User: The target is a GYD domain-containing protein from Ignavibacteriota.

Target sequence: MQFITLVKFRRKPTKEEVEGAPKRVEAAGVKVLSAYWCLGRFDAVVISEAPNVEAVMKGFSANLDFSTSETVVAIPRAVALKLAGY

Starting minibinder sequence: GVTLFDLFRLLFSDDTADEILRFMLDNPPENIMVDPNGTVTIVDEGGNPVTVVPDKPPSDERLDRAFDIMFELKEENPDMNFRAIIKKDLESR

Co-folded model of the target and the binder:
Amino acid sequence: MQFITLVKFRRKPTKEEVEGAPKRVEAAGVKVLSAYWCLGRFDAVVISEAPNVEAVMKGFSANLDFSTSETVVAIPRAVALKLAGY
Amino acid sequence: GVTLFDLFRLLFSDDTADEILRFMLDNPPENIMVDPNGTVTIVDEGGNPVTVVPDKPPSDERLDRAFDIMFELKEENPDMNFRAIIKKDLESR
């Protein structure tokens, strides 16, 4: 199951926090497919694959000292079209 | 202060950085995304992406500095008004 996580930083993370963040997310069983640093309404965007949303919540909770996040379920367009009968 | 040109010239040539800035003047972004390879995706106000890939991946030092510049830009521009930031940047050069 794929997820999109939109991240906002509470403060500037340290270099150690930046380098460790994907590792802490992956330790919860979340496979990071893509990650981006952003200028705009969000500070980072992470596209991931995980068994369920609980795993994603656990993975990103490890970064709560310096970040907040919002996670949505993502269905790839081809899959969504097939489910809708296209 | 730091500028979007300062960010882009860490990832691209000065000529390419200037081209991106001028493109953004005509196509104001709502989001700019940078991945671990230094690839930049510029998303306009309609949600249309344009991707610019560096000739080769930037060094870790350049990526670290790019991340610092992104935070400095956010500190200097808390509303991230891209139209104003781009216009001021081009006018200063």
């Amino acid at each position: 199951m794929q997820f999109i996580t939109l991240v906002k930083f509470r403060r500037k993370p340290t270099k150690e926090e930046v380098e460790g963040a994907p590792k802490r997310v992956e330790a919860a069983g979340v496979k990071v497919l893509s990650a981006y640093w952003c200028l705009g309404r969000f500070d980072a965007v992470v596209i991931s694959e995980a068994p369920n949303v609980e795993a994603v919540m656990k993975g990103f909770s490890a970064n709560l000292d310096f970040s907040t996040s919002e996670t949505v379920v993502a269905i790839p367009r081809a899959v969504a079209l097939k489910l809708a009968g296209y | 202060g730091v500028t979007l040109f300062d960010l882009f010239r860490l990832l691209f040539s000065d000529d390419t950085a200037d081209e991106i800035l001028r493109f953004m003047l005509d196509n104001p972004p709502e989001n700019i995304m940078v991945d671990p390879n230094g690839t930049v995706t510029i998303v306009d106000e309609g949600g249309n992406p344009v991707t610019v890939v560096p000739d080769k991946p930037p060094s870790d030092e350049r990526l670290d500095r790019a991340f610092d510049i992104m935070f400095e830009l956010k500190e200097e521009n808390p509303d991230m008004n891209f139209r104003a930031i781009i216009k001021k940047d081009l006018e200063s050069r």

Reply: None of the binders discussed here has been made or tested, so all structures and effects on binding are computed predictions.

User: The first step is V34→R, in the binder's first strand. The valine's backbone hydrogen-bonds to the backbone of the target's W37. What happens?

Reply: Predicted binding is far weaker, and the model cannot place the binder with confidence. Arginine has the same backbone groups, so the hydrogen bond alone doesn't explain this. Valine favors strands, and a long, charged replacement may disturb the local structure.

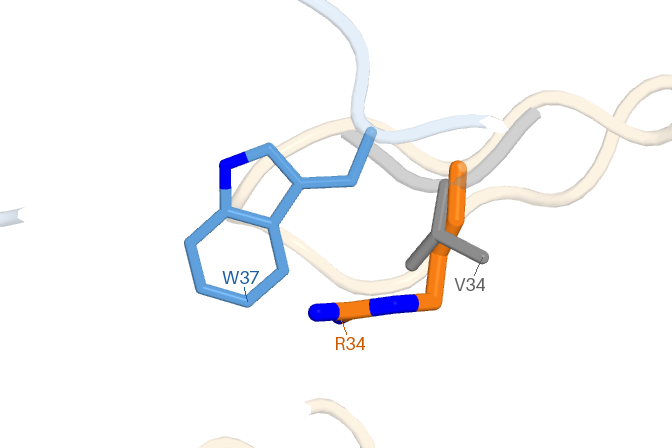
V34→R beside the target's W37, with the old side chain in gray, the new one in orange and target residues in blue. Dashes in these pictures mark polar contacts in a single prediction; the text follows the consensus of the predictions, so the two can differ.

User: What about K74→L, in the binder's third helix? On the target, this lysine forms a salt bridge with D43, hydrogen-bonds to the C38 backbone and lies against L39.

Reply: That variant is a poorer predicted binder. Leucine keeps only the contact with L39. It can stand in for lysine's hydrocarbon stem, but losing the charged tip and its polar bonds probably accounts for the drop.

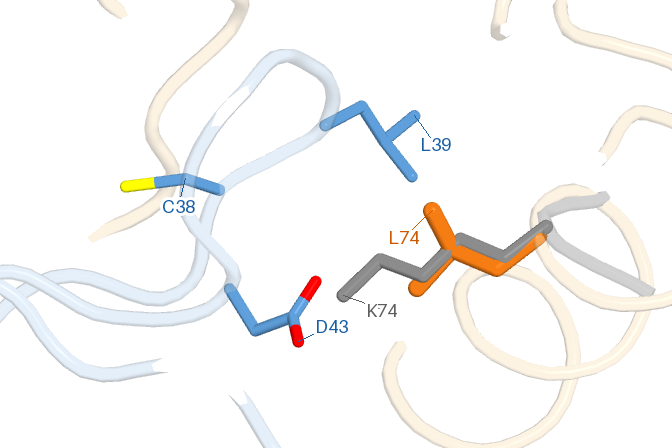
K74→L with the target's C38, L39 and D43.

User: D14 sits in the binder's second helix and has no lasting contact with the target. What does D14→E do?

Reply: Predicted binding is essentially unchanged. Glutamate also stays clear of the target, and keeping the same charge away from the interface probably alters little. The starting design remains the best design so far.

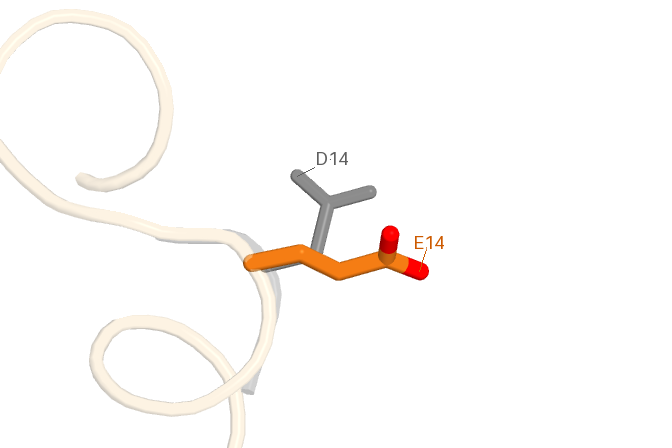
D14→E, with no target residue near enough to be drawn.

User: And E30→D? This residue in the binder's first strand only grazes the target's L39 and G40.

Reply: The predicted effect is neutral, and the mutation is not kept. Aspartate brushes the same residues, so the length of this acidic side chain seems unimportant at the rim of the interface.

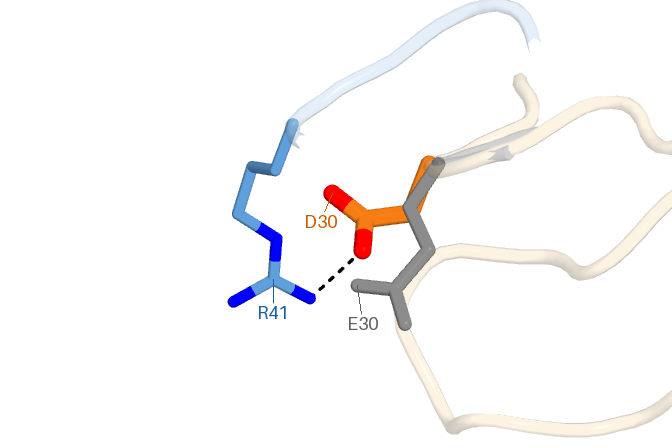
E30→D near the target's R41.

User: Suppose D35→E and L73→I come together. The binder's D35, in the first strand, rests against the target's Y36, while L73, in the third helix, just reaches the target's L39.

Reply: The modelled interaction stays about the same. E35 still rests against Y36, and I73 meets L39 only lightly. Both mutations preserve the character of the side chain, which likely explains the tolerance. Neither is carried forward.

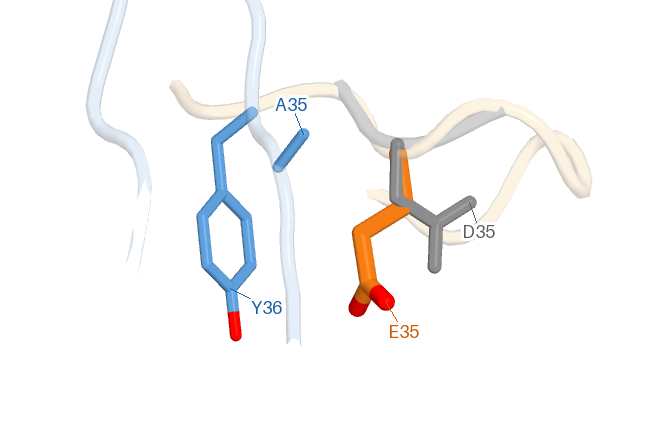
D35→E with the target's A35 and Y36.

User: How about I32→V with K74→V? The binder's I32 makes a backbone hydrogen bond with the target's L39, and K74 is the lysine that reaches the target's C38, L39 and D43.

Reply: This pair is predicted to impair binding. V32 keeps the backbone bond and adds packing against L39, but V74 merely skims L39 and D43. The binder's L73 and M80 gain contact with the target's L39 and G40, respectively, while its F71 leaves F9 and its F82 leaves G40. Losing the lysine's polar bonds is the likely cause, as with leucine, though V32 may contribute.

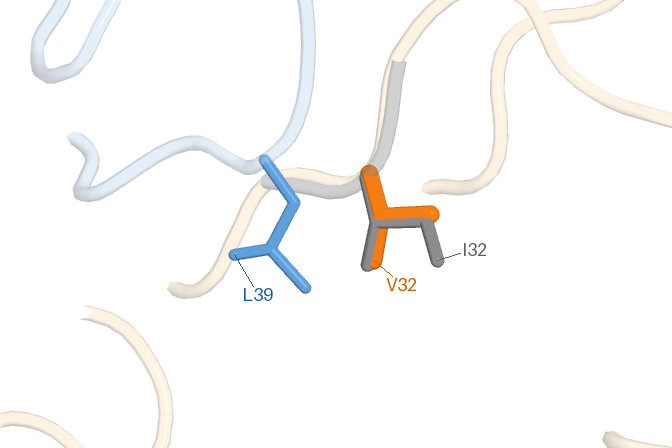
I32→V beside the target's L39.

User: Next come P36→F and F71→Q. P36, in a loop after the binder's first strand, hardly reaches the target's A35. F71, in the third helix, lies against the target's F9, R11, K12 and P13.

Reply: Predicted binding is stronger, and this becomes the best design so far, with both mutations carried forward. F36 settles against the target's A35 and W37, while Q71 keeps F9 and K12 but gives up R11 and P13. The binder's M33 also reaches the target's V45, and its D64 now sits near the like-charged E19.

The new ring may cover hydrophobic surface that proline left open, and glutamine may suit the partly polar surroundings of K12. Since they arrive together, neither can be given the credit.

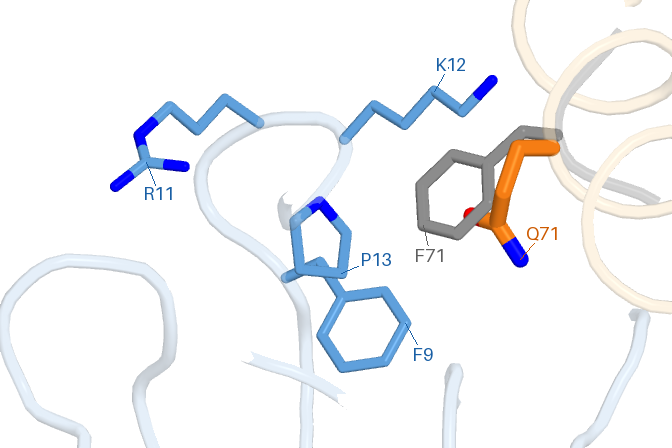
F71→Q with the target's F9, R11, K12 and P13.

User: On that design, what do L63→M and F82→V do? The binder's L63, in the third helix, grazes the target's W37. F82, in the fourth helix, rests on the target's L39 and G40.

Reply: The modelled interaction gets much weaker. M63 still only grazes W37, while V82 loses G40 and scarcely meets L39, although the binder's M80 picks up G40. Glycine has no side chain, so a broad ring can lie close to the backbone there. Valine is probably too short to do so, but the two mutations aren't separated here.

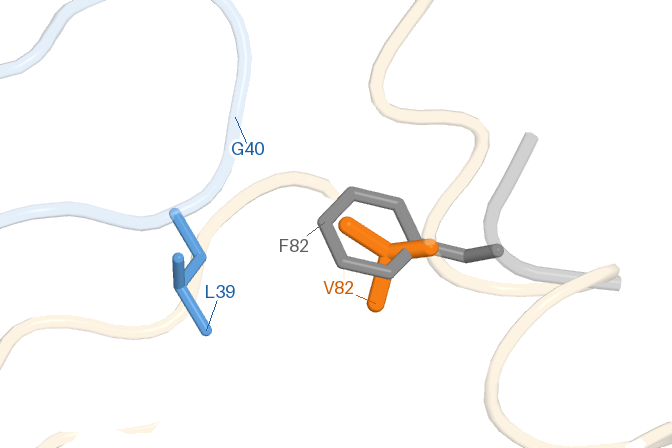
F82→V with the target's L39 and G40.

User: What if K74→E is made alone, replacing the binder's lysine that pairs with the target's D43 and bonds to the C38 backbone?

Reply: The predicted effect is strongly negative, and no reliable binding arrangement emerges. Glutamate would bring a negative charge toward D43 and cannot donate the hydrogen bond. That fits the pattern at this position: the uncharged replacements lose an attraction, and the acidic one probably adds repulsion.

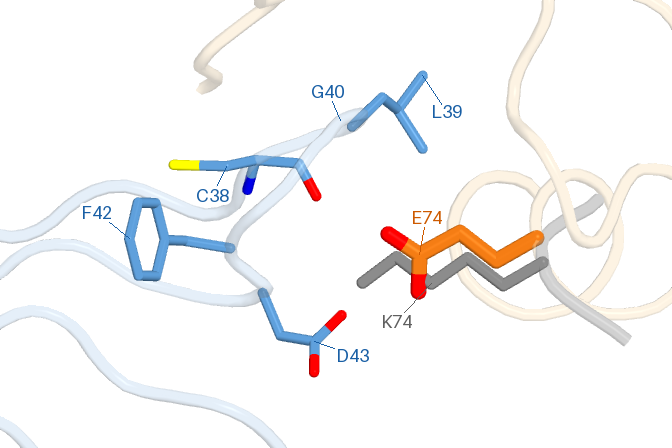
K74→E with the target's C38, L39, G40, F42 and D43.

User: Now take L63→M with F82→A. As before, the binder's L63 lightly touches the target's W37, and F82 covers L39 and G40.

Reply: This is a much poorer predicted binder. M63 does lie against W37 this time, but A82 has no sustained contact with the target. Both smaller residues at position 82 uncover the target's loop, which suggests that the ring matters, although both come with M63.

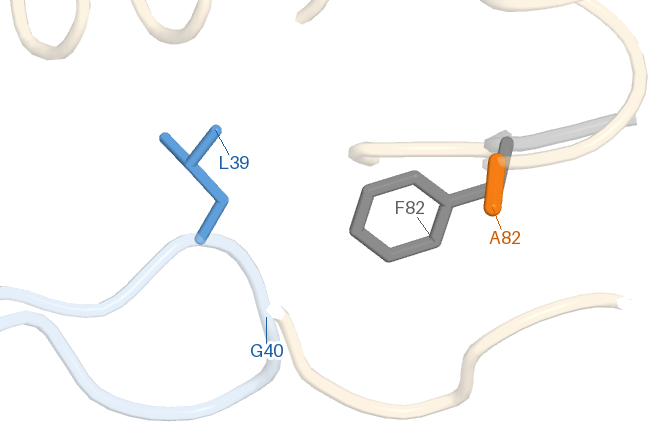
F82→A with the target's L39 and G40.

User: And L63→M with M80→D? The leucine grazes the target's W37, and M80, in the loop before the binder's fourth helix, leans on the target's L39.

Reply: Predicted binding is weaker. M63 stays at the edge of W37, D80 contacts G40 instead of L39, and the binder's K74 gains a hydrogen bond to the target's F42 backbone. Aspartate is probably a poor substitute for methionine's hydrophobic cover of L39. The drop is smaller than in the other steps with M63, hinting that removing F82 adds a cost of its own.

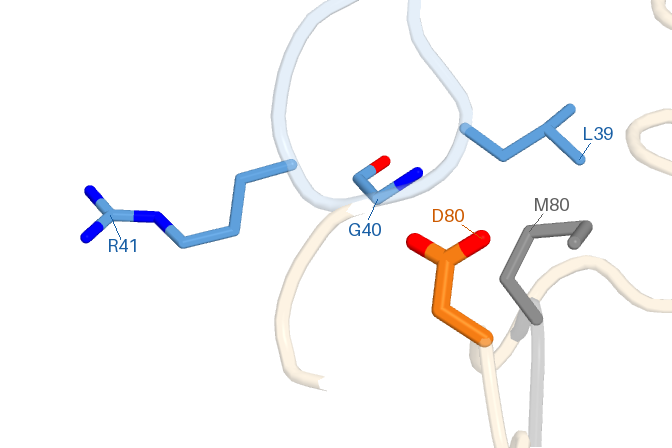
M80→D with the target's L39, G40 and R41.

User: What about D68→F with M70→E, both in the binder's third helix? D68 forms a salt bridge with the target's K12, and M70 nestles against the target's W37, C38 and L39.

Reply: They are predicted to impair binding severely, and the binder's position becomes too uncertain to assign contacts. Phenylalanine cannot form the salt bridge, and glutamate would put a charge against a hydrophobic patch. Either change, or both, could be responsible.

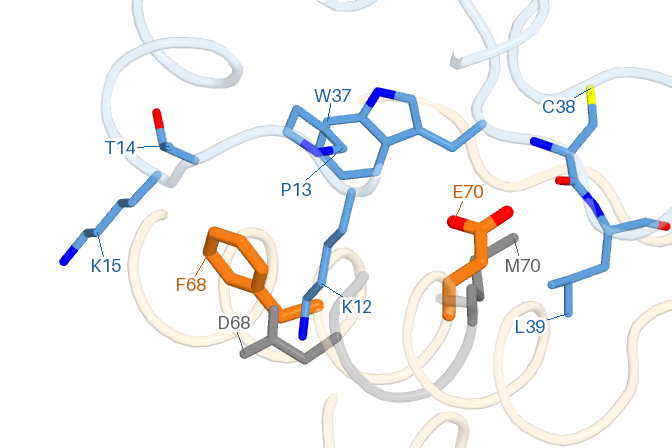
M70→E and D68→F with the target's K12, P13, K15, W37, C38 and L39.

User: N31, in the binder's first strand, makes only glancing contact with the target's L39, G40 and R41. How does N31→D fare?

Reply: It gives a better predicted binder, so D31 joins F36 and Q71 in the best design so far. The aspartate hydrogen-bonds to the backbone of L39 and G40 and fits closely against G40. The binder's K74 adds a bond to the target's F42 backbone and keeps its salt bridge with D43, though it no longer packs against that residue. The binder's M33 loses the target's V45.

A carboxylate is a good acceptor for backbone NH groups, so it probably holds this loop more firmly than asparagine does. The nearby positive R41 may also favor it.

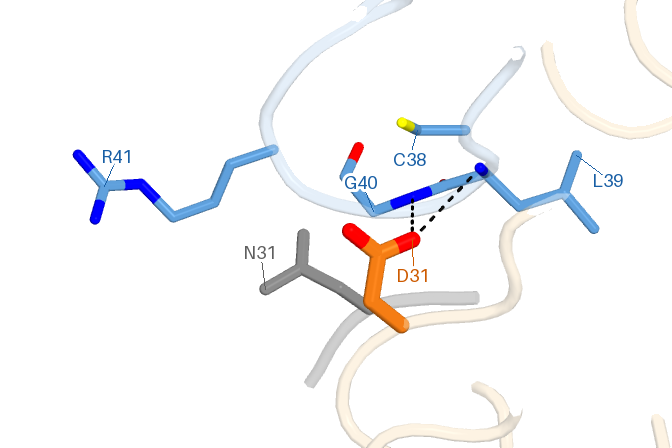
N31→D with the target's C38, L39, G40 and R41.

User: D64, in the binder's third helix, sits close to the target's E19, another negative charge. What follows from D64→E?

Reply: Predicted binding hardly moves, so D64 stays. The longer glutamate lies against the target's K15 and forms a salt bridge with it, and the binder's M33 regains the target's V45. These contacts bring no clear benefit, perhaps because water competes effectively with an exposed charge pair.

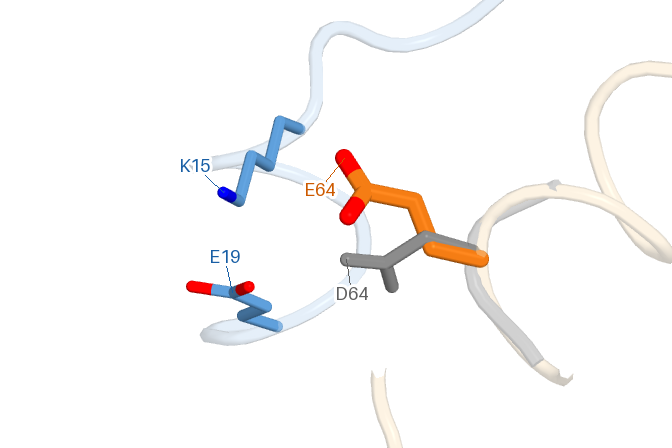
D64→E with the target's K15 and E19.

User: What does L4→Y do? This leucine, in the binder's first helix, only brushes the target's L39.

Reply: The modelled interaction gets far weaker. Y4 does press against L39, but the binder's M80 shifts from L39 to G40, its F82 loses G40 and its Q71 loses the target's K12. The binder's K74 gains a bond to the G40 backbone. The larger ring seems to crowd the side chains already around L39, gaining contact at its neighbors' expense.

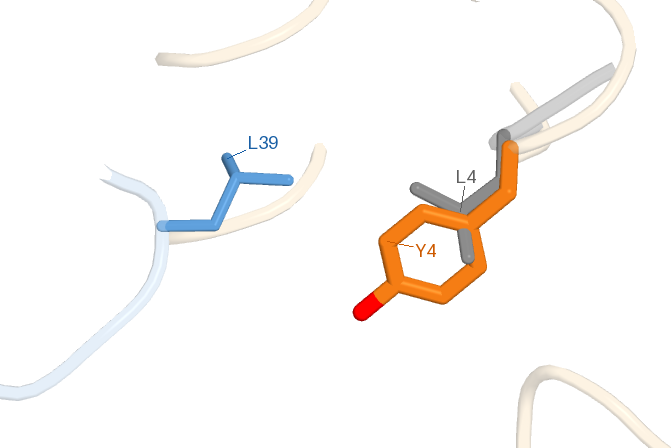
L4→Y beside the target's L39.

User: Consider D68→E with M70→L. The binder's aspartate pairs with the target's K12, and its methionine touches the target's W37, C38 and L39.

Reply: Predicted binding is much weaker. E68 keeps the salt bridge, and L70 retains W37 and L39 but loses C38. The binder's K74 again gains a bond to the target's G40 backbone. Branched leucine may not follow this surface as flexible methionine does. Still, these modest contact changes don't fully explain so large a drop, and neither mutation is isolated.

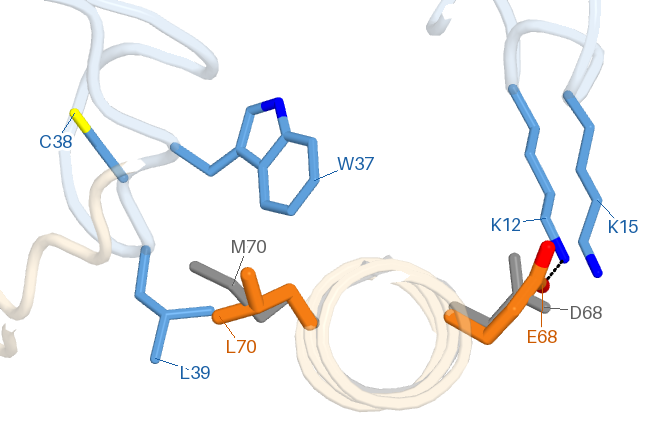
M70→L and D68→E with the target's K12, K15, W37, C38 and L39.

User: And I32→V with F67→Y? The binder's I32 lies against the target's L39 and bonds to its backbone. F67, in the third helix, sits among the target's F9, P13, V18 and W37.

Reply: The predicted effect is large and negative. V32 keeps both interactions with L39, but Y67 holds on only to W37. The binder's F82 loses the target's G40, while its K74 gains a bond to that residue's backbone. The hydrophobic pocket probably accommodates tyrosine's hydroxyl poorly, though a contribution from V32 cannot be excluded.

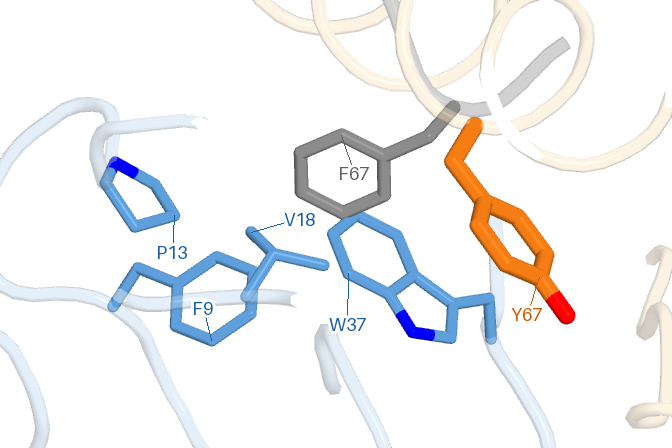
F67→Y with the target's F9, P13, V18 and W37.

User: Which design comes out best overall?

Reply: The one carrying N31→D, P36→F and F71→Q, which is a far better predicted binder than the starting design and has a confidently modelled interface.

Its sequence is: GVTLFDLFRLLFSDDTADEILRFMLDNPPEDIMVDFNGTVTIVDEGGNPVTVVPDKPPSDERLDRAFDIMQELKEENPDMNFRAIIKKDLESR

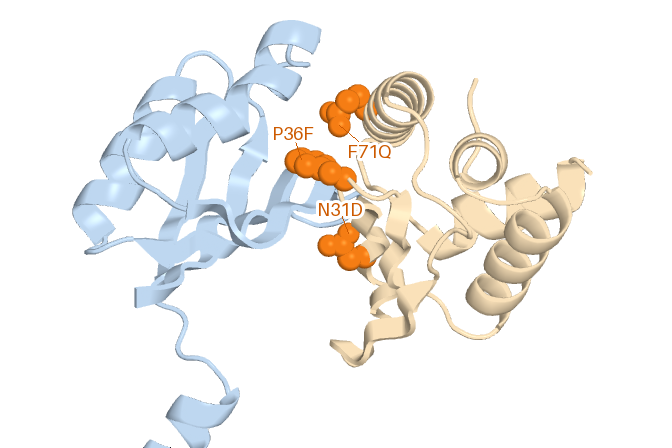
The final complex, with the target in pale blue, the binder in pale orange and the side chains that differ from the start as orange spheres.

User: So what does this target want from a binder?

Reply: The predictions favor a binder strand running along the target's W37 to L39, with backbone bonds from I32 and V34, and with M33 and D35 against the target's Y36. They favor aspartate at binder position 31 to hold the backbone of the target's L39 and G40, and lysine at 74 to meet the target's D43 and nearby backbone. F36 and Q71 are favored as a pair.

Hydrophobic fit appears to carry much of the rest, although that evidence comes mostly from paired mutations. The binder's F67 fills the pocket formed by the target's F9, P13, V18 and W37, its M70 spans W37 to L39, and its M80 and F82 cover the L39 loop. Its D68 supplies an acidic partner for the target's K12.

Conservative mutations at binder positions 14, 30, 35, 64 and 73 make little predicted difference. The predictions argue against arginine at 34, tyrosine at 4 and hydrophobic or acidic residues at 74. More tentatively, they disfavor shrinking F82, adding a hydroxyl to F67, or replacing M70 or M80.